# A minibinder against a winged helix-turn-helix protein

A lone tryptophan marked the binding site on the target, an ArnR1-like winged helix-turn-helix domain-containing protein from Thermoproteus. Variants of a 90-residue minibinder were ranked against this site. All structures and binding effects described here were predicted by computation, and none was measured in a laboratory.

Target sequence: MEEVDADSVLGLLKILVNYGGRANIGELARTWHLTLDELYHVLNTAENLGAVKIEKNTILITRRGLDILRMKFGDLHHLVKLKADELT

Starting binder: MDAMSELLAKDAKKNPGYKELGELLEETKTLAVKKRIKEEGPLSPEKIRGIRLNVASHFLFMYNKYKDEPGGIKEMIKQAKELVKVLKAN

Predicted complex (target, then binder):
Amino acid sequence: MEEVDADSVLGLLKILVNYGGRANIGELARTWHLTLDELYHVLNTAENLGAVKIEKNTILITRRGLDILRMKFGDLHHLVKLKADELT
Amino acid sequence: MDAMSELLAKDAKKNPGYKELGELLEETKTLAVKKRIKEEGPLSPEKIRGIRLNVASHFLFMYNKYKDEPGGIKEMIKQAKELVKVLKAN
């Protein structure tokens, strides 16, 4: 099983926040052109971290997921500004 | 091609500023990967895809903040250009 990289998990969490904290698995894969294999690797890692919860076909960001984003990017309100140190 | 690229390409049909923003998105992805390679050496394809996804998701935050604001497209382009400038300078 391939190891999932932190950038992918952070990208997933940011996408979920942009969608109001939840997304349908099939819609997410289709919209972002991810294979289901790629998506499930990222989701399993995010779930093991406690960052998301999976209920049937719905992915929900958790409080821990929001805390992870906050720790990495500071105040989530400021995520809208593009800064080099937050992208690299 | 990801959802953010597709969204900007669709919006470019209505406003050419979104075409420029789409070009800046792709350039930012490229520069972010190059900067990480300078810092960490060669990257796996999965790591590169993750970096690009992270950039695209950040552009989505900016898009949602400004898409309905007066002058919002110009502000988005300004921020993206500044980011590209900083990434080129390391």

In the starting model, that tryptophan, the target's Trp32, lay against both the binder's N-terminus and its third helix. The third helix also ran along the target helix bearing Asp7, Gly11, Lys14 and Asn18. Each round altered the running best, initially the starting binder, and was compared with it.

## The N-terminus beside the target's tryptophan

In round 1, there was reason to expect that Met1Arg/Ala3Leu made binding weaker. Arg1 formed a backbone hydrogen bond to the target's His33, which methionine had only grazed, while Leu3 kept alanine's contacts with target Thr31 and Trp32 and reached Tyr19. However, the binder shifted, and its second helix lost hydrogen bonds to the target's Thr88. The pair was not kept.

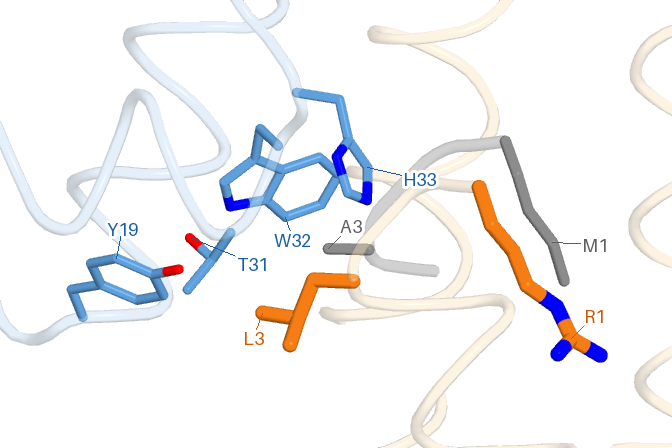
Met1Arg/Ala3Leu beside target Tyr19, Thr31, Trp32 and His33, with old side chains gray, new ones orange and target residues blue. Only one of the repeated predictions is pictured each time, with dashes for its possible hydrogen bonds; the text counts only contacts that most of the models share.

## The middle of the third helix

Per the model, Leu53Met/Asn54Gly in round 2 probably impaired recognition severely. Leu53 had rested against the target's Gly11, Ile15 and Trp32, and Asn54 had hydrogen-bonded to its Lys14. The variant could not be placed reliably. Glycine has no side-chain amide and tends to destabilize helices, but its effect could not be separated from methionine's.

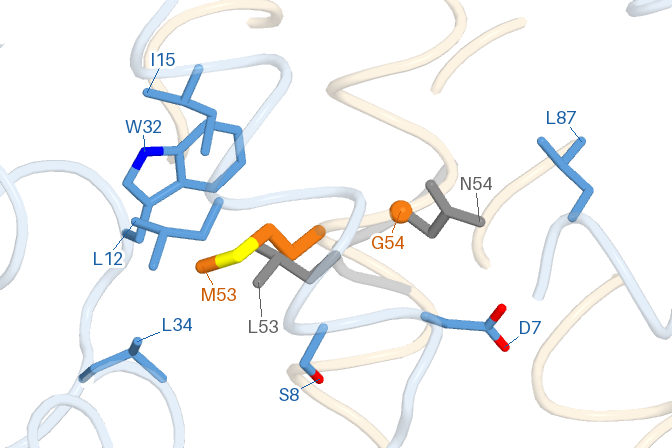
Leu53Met/Asn54Gly with target residues including Asp7, Ile15 and Trp32.

The Ser57Ala variant of round 3 was predicted to leave the binder far better able to bind. Serine had leaned on the target's Lys14, whereas alanine nestled against Gly11, Lys14 and Ile15. A methyl group plausibly suited this snug, largely nonpolar spot better than a hydroxyl, which is costly to bury, and alanine also favors helices. Despite losses elsewhere, including Asn54's backbone hydrogen bond to target Lys14, this became the running best.

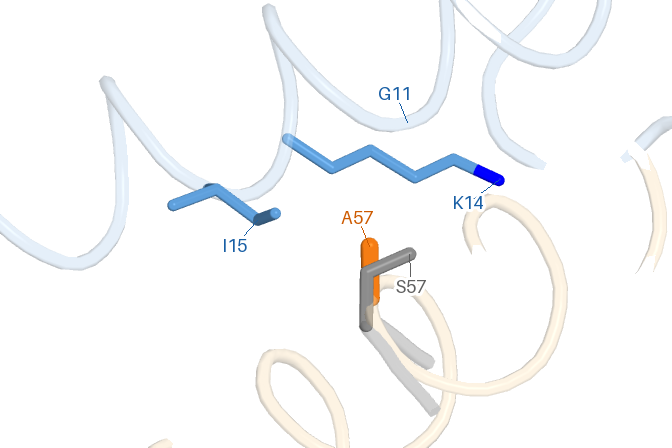
Ser57Ala with target Gly11, Lys14 and Ile15.

Leu53Gly/Asn54Arg, in round 4, was expected to weaken the complex greatly. It removed the leucine that covered target Ile15 and Trp32, and put a long cation where asparagine had fitted against target Asp7 and Gly11 and bonded to Lys14. No dependable arrangement emerged. Lost packing and crowding were both possible causes.

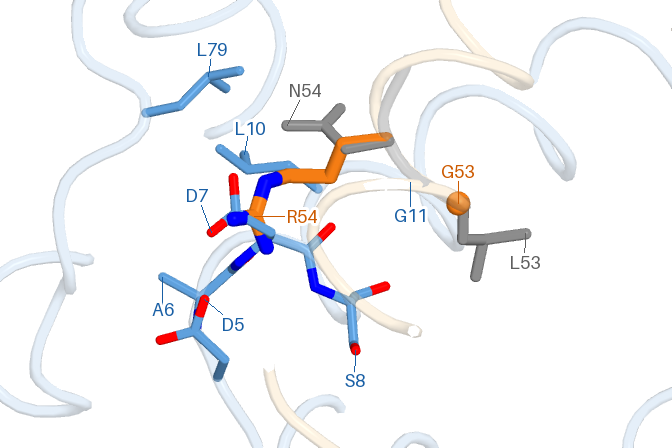
Leu53Gly/Asn54Arg laid onto the earlier design's pose, near target Asp7, Leu10 and Gly11.

## The acidic edge and the flanks of the site

In terms of predicted binding, Lys47Phe/Arg49Tyr made the round 5 binder inferior to the running best. Early in the third helix, Lys47 had brushed the target's Asp5, and Arg49 had formed a salt bridge with its Glu38. In a shifted pose, Phe47 lay against target Glu3 and Asp5, while Tyr49 touched Leu34 and hydrogen-bonded to the Trp32 backbone. These contacts apparently did not repay the loss of positive charge beside an acidic surface.

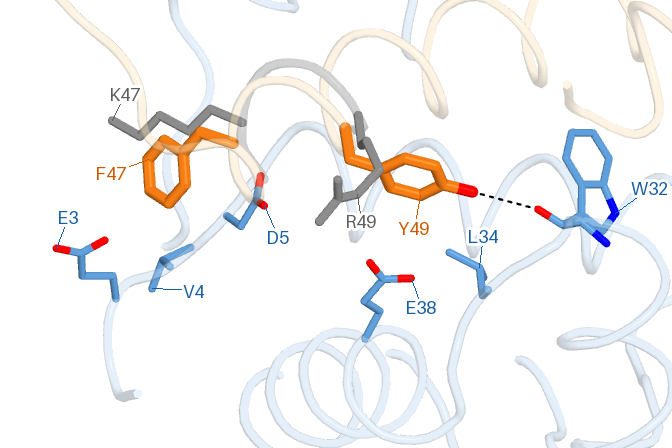
Lys47Phe/Arg49Tyr with target Glu3, Asp5, Trp32, Leu34 and Glu38.

In round 6, there was reason to expect weaker binding from Gly50His/His58Thr. Gly50 had scarcely reached the target, whereas His50 met its Ser8 and hydrogen-bonded to Glu38. Thr58 preserved histidine's hydrogen bond to target Lys14 but lost the packing against Phe73, and the binder's Glu46 came close to the like-charged target Glu38. Either drawback might have outweighed the gains.

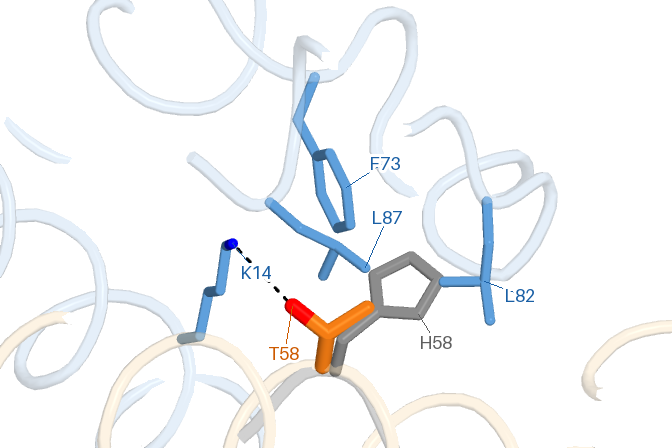
His58Thr, with the old binder laid onto the new pose, near target Lys14, Phe73, Leu82 and Leu87.

According to the model, Met1Gln in round 7 probably impaired recognition. Both residues made a backbone hydrogen bond to the target's His33, and the binder's Ala56 even gained contact with target Trp32. The contacts did not explain the decline.

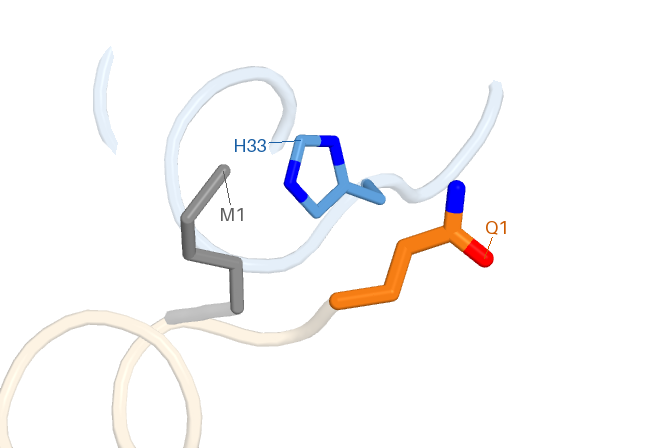
Met1Gln beside target His33.

## The surface around the target's Gly11

The Asn54Trp variant of round 8 was predicted to be far less able to bind. Asparagine had sat close against target Asp7 and Gly11 while hydrogen-bonding to Lys14, and with tryptophan the model found no convincing placement. The indole was probably too large for the gap between the helices, and it could not accept a hydrogen bond as the amide did.

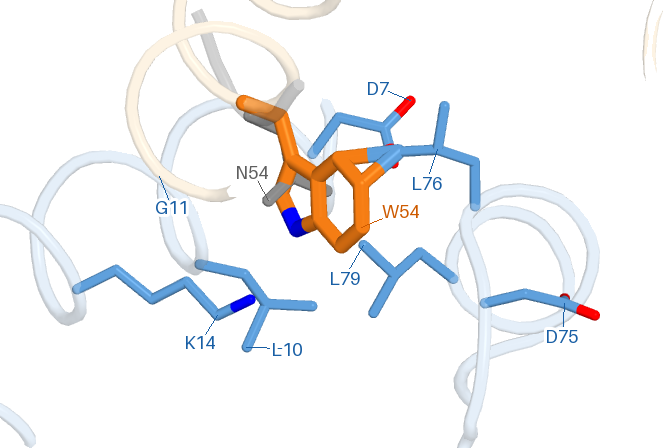
Asn54Trp with target residues including Asp7, Leu10, Gly11 and Lys14.

In round 9, Asn54Tyr/Leu60Tyr was expected to weaken the complex sharply. Besides replacing the same asparagine, it altered a leucine that had lain against target Asn18 and Trp32. The binding geometry became uncertain. Crowding at position 54 would have been consistent with the previous round, although Tyr60 may have contributed.

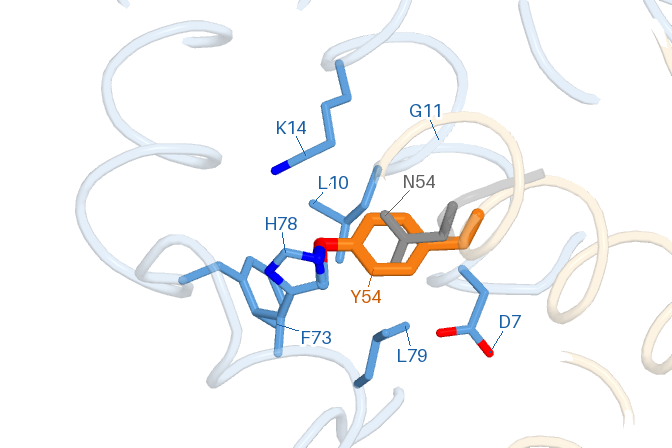
Asn54Tyr with target residues including Asp7, Gly11, Lys14 and Phe73.

For modelled binding, Ile51Asn/Ala57Trp in round 10 presumably made the binder far inferior to the running best. Ile51 had touched the target's Asp7, and Ala57 had filled the space by its Gly11, Lys14 and Ile15. No trustworthy complex was obtained. An indole seemed unlikely to fit where a methyl had sat, though neither substitution was tested alone.

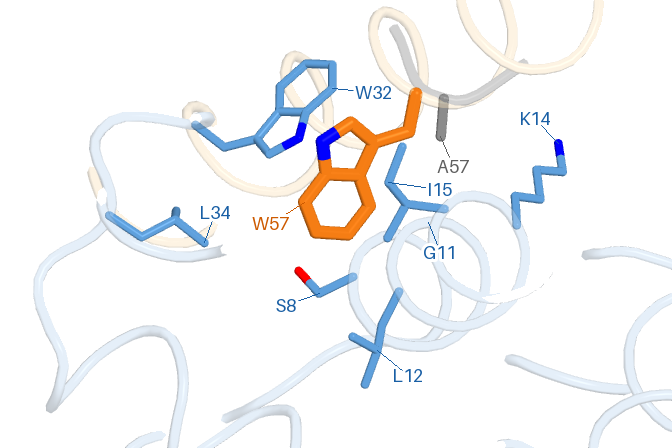
Ala57Trp with target residues including Gly11, Lys14, Ile15 and Trp32.

## Charges along the third helix

Round 11 gave reason to expect that Glu46Arg/Met62Ile made binding much stronger. Glu46 had sat near the target's Glu2, like charge against like, whereas Arg46 formed a salt bridge with target Asp37 and rested on His41. The binder's Ala3 also gained a backbone-to-backbone hydrogen bond with target Thr31, and its Met4 and Ala56 settled against Trp32. Neither residue at position 62 touched the target consistently, so the charge reversal was the likelier cause, though it was not isolated. Both substitutions joined Ser57Ala in the running best.

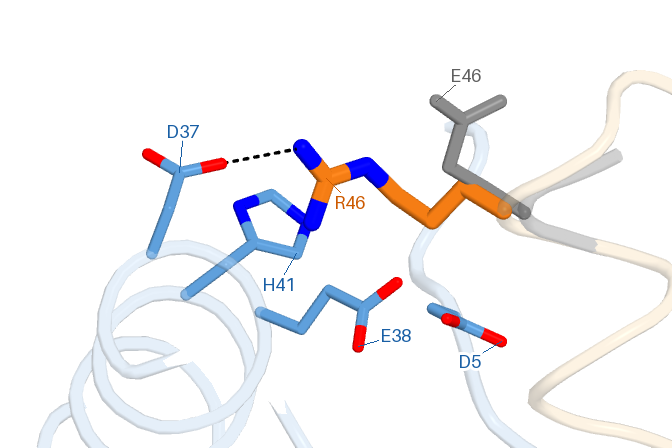
Glu46Arg with target Asp5, Asp37, Glu38 and His41.

Per the model, Asn54Lys in round 12 probably impaired recognition badly. Lysine formed a salt bridge with the target's Asp7 and reached Leu10, but gave up asparagine's contact with Gly11 and hydrogen bond to Lys14. The binder moved, pulling His58 off target Phe73 and Phe61 off target Lys14 and Val17. The new ion pair seemingly came at the expense of the helix's overall fit.

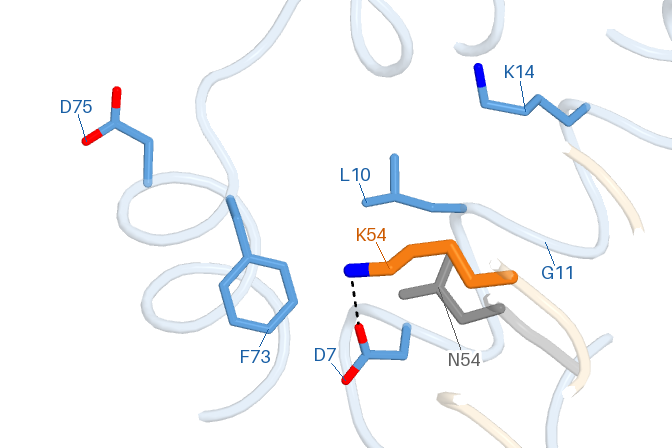
Asn54Lys with target Asp7, Leu10, Gly11, Lys14 and Phe73.

## Around the target's Lys14 and His33

The Phe61Asp variant of round 13 was predicted to be about as able to bind as the running best. Late in the third helix, Phe61 had covered the target's Lys14, Val17, Asn18 and Phe73. Aspartate instead hydrogen-bonded to Asn18 in a shifted pose, and binder His58 left target Phe73. The new bond, perhaps helped by attraction to Lys14, may have offset the lost packing. Phenylalanine was retained.

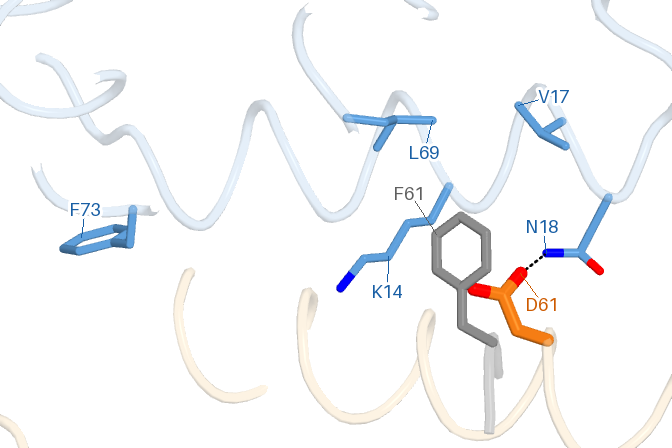
Phe61Asp with target Lys14, Val17, Asn18, Leu69 and Phe73.

Met1Tyr/Asn90Tyr, which altered both ends of the binder in round 14, was expected to weaken the complex. Tyr1 only skimmed the target's His33, losing methionine's backbone hydrogen bond, while position 90 made no lasting contact before or after. The lost bond may have mattered, but Met1Gln had kept it and also fared worse.

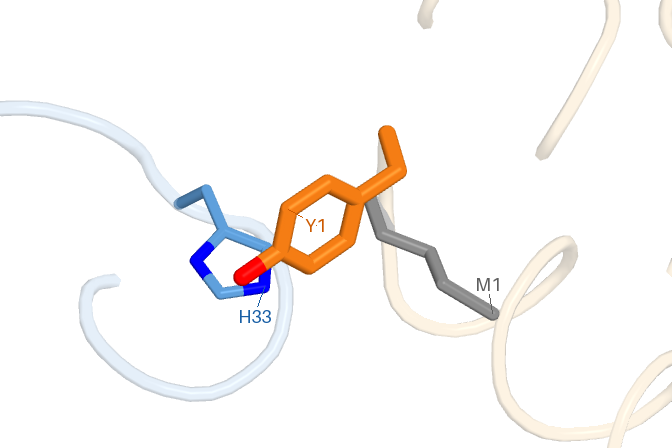
Met1Tyr beside target His33.

In computed binding, Ala57Val left the round 15 binder far inferior to the running best. Alanine had fitted against target Gly11, Lys14 and Ile15, but valine yielded no reliable docking. Nonpolar character was evidently not enough: the branched side chain probably held the helices apart, and it is also less suited to a helix.

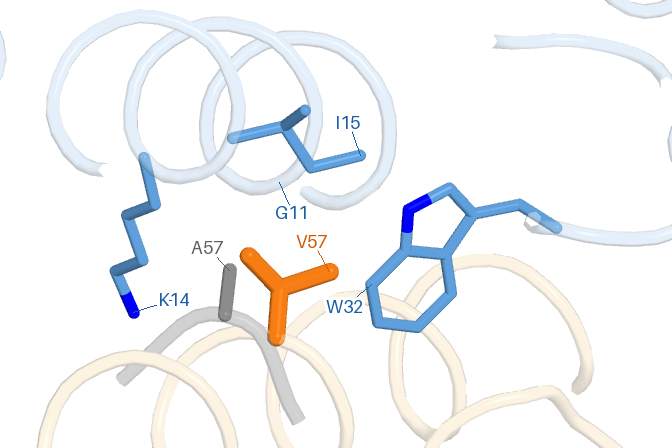
Ala57Val with target Gly11, Lys14, Ile15 and Trp32.

## The patch around the target's Phe73

In round 16, there was reason to expect that Phe61Arg made binding weaker. Arginine made only glancing contact with target Val17 and Asn18, where the ring had packed. Binder His58 lost touch with target Phe73, and Ala3 lost its bond to target Thr31. Because aspartate had been tolerated, removing the ring was an incomplete explanation, and positive charge near the target's Lys14 may have added a penalty.

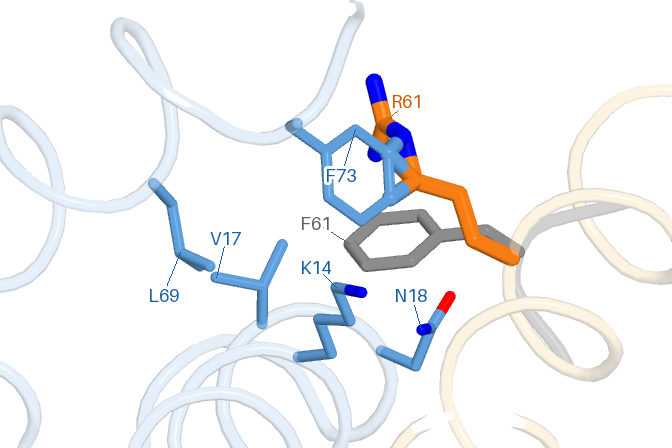
Phe61Arg with target Lys14, Val17, Asn18, Leu69 and Phe73.

By the model's account, His58Met in round 17 probably impaired recognition. Methionine kept the contact with target Phe73 and extended to Val80 and Leu82, but forfeited the hydrogen bond to Lys14. Binder Ala3 again lost its bond to target Thr31. Together with the threonine variant, this suggested that histidine's value lay in supplying both polar bonding and packing.

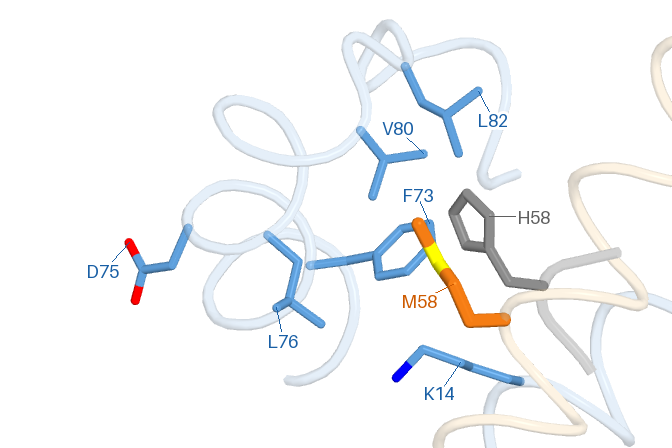
His58Met with target Lys14, Phe73, Val80 and Leu82.

In round 18, Arg46Ser/Phe61Glu was expected to weaken the complex. Ser46 lost arginine's contacts with target Asp37 and His41 and hardly reached Glu2, while Glu61 traded the ring's packing for faint contact with target Lys14 and Asn18. The pose moved, and binder Arg36 replaced His58 against target Phe73. Since another acid had been tolerated at position 61, the missing salt bridge was a plausible but unproven cause.

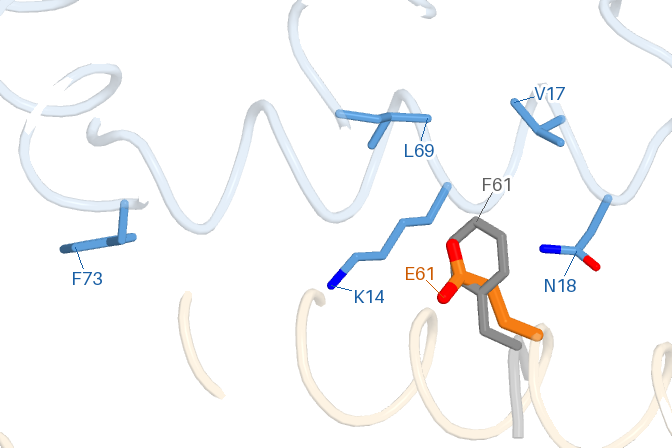
Phe61Glu with target Lys14, Val17, Asn18, Leu69 and Phe73.

## The interface as a whole

The best design overall came from round 11. It carried Glu46Arg/Ser57Ala/Met62Ile, had a confidently modelled interface, and was predicted to bind far better than the start.

Final binder: MDAMSELLAKDAKKNPGYKELGELLEETKTLAVKKRIKEEGPLSPRKIRGIRLNVAAHFLFIYNKYKDEPGGIKEMIKQAKELVKVLKAN

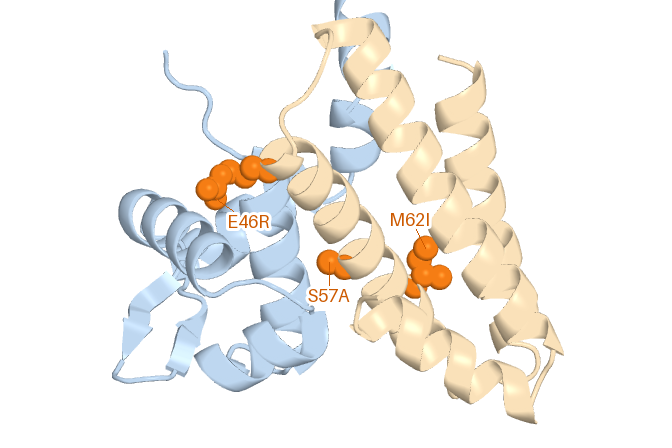
The whole final complex, with the target pale blue, the binder pale orange and the side chains that differ from the start as orange spheres.

The predictions favored a binder whose third helix lay close against the target's Gly11, with alanine at position 57 and a compact asparagine at 54 bonding to target Lys14. These positions were the least forgiving: serine and valine fared far worse at 57, as did every variant that replaced Asn54. Around them, binder Leu53, Ala56 and Leu60 joined the N-terminus in covering target Trp32, and no replacement tried for Met1 helped.

Toward the acidic edge, the predictions favored positive side chains at binder positions 46, 47 and 49, facing target Asp37, Asp7 and Glu38, although the evidence came from paired substitutions. At the other end, they preferred histidine at 58 and accepted phenylalanine or aspartate at 61, but not arginine. Above all, they argued against bulk in the middle of the helix, like charges across the interface, and new contacts gained by disturbing the close fit.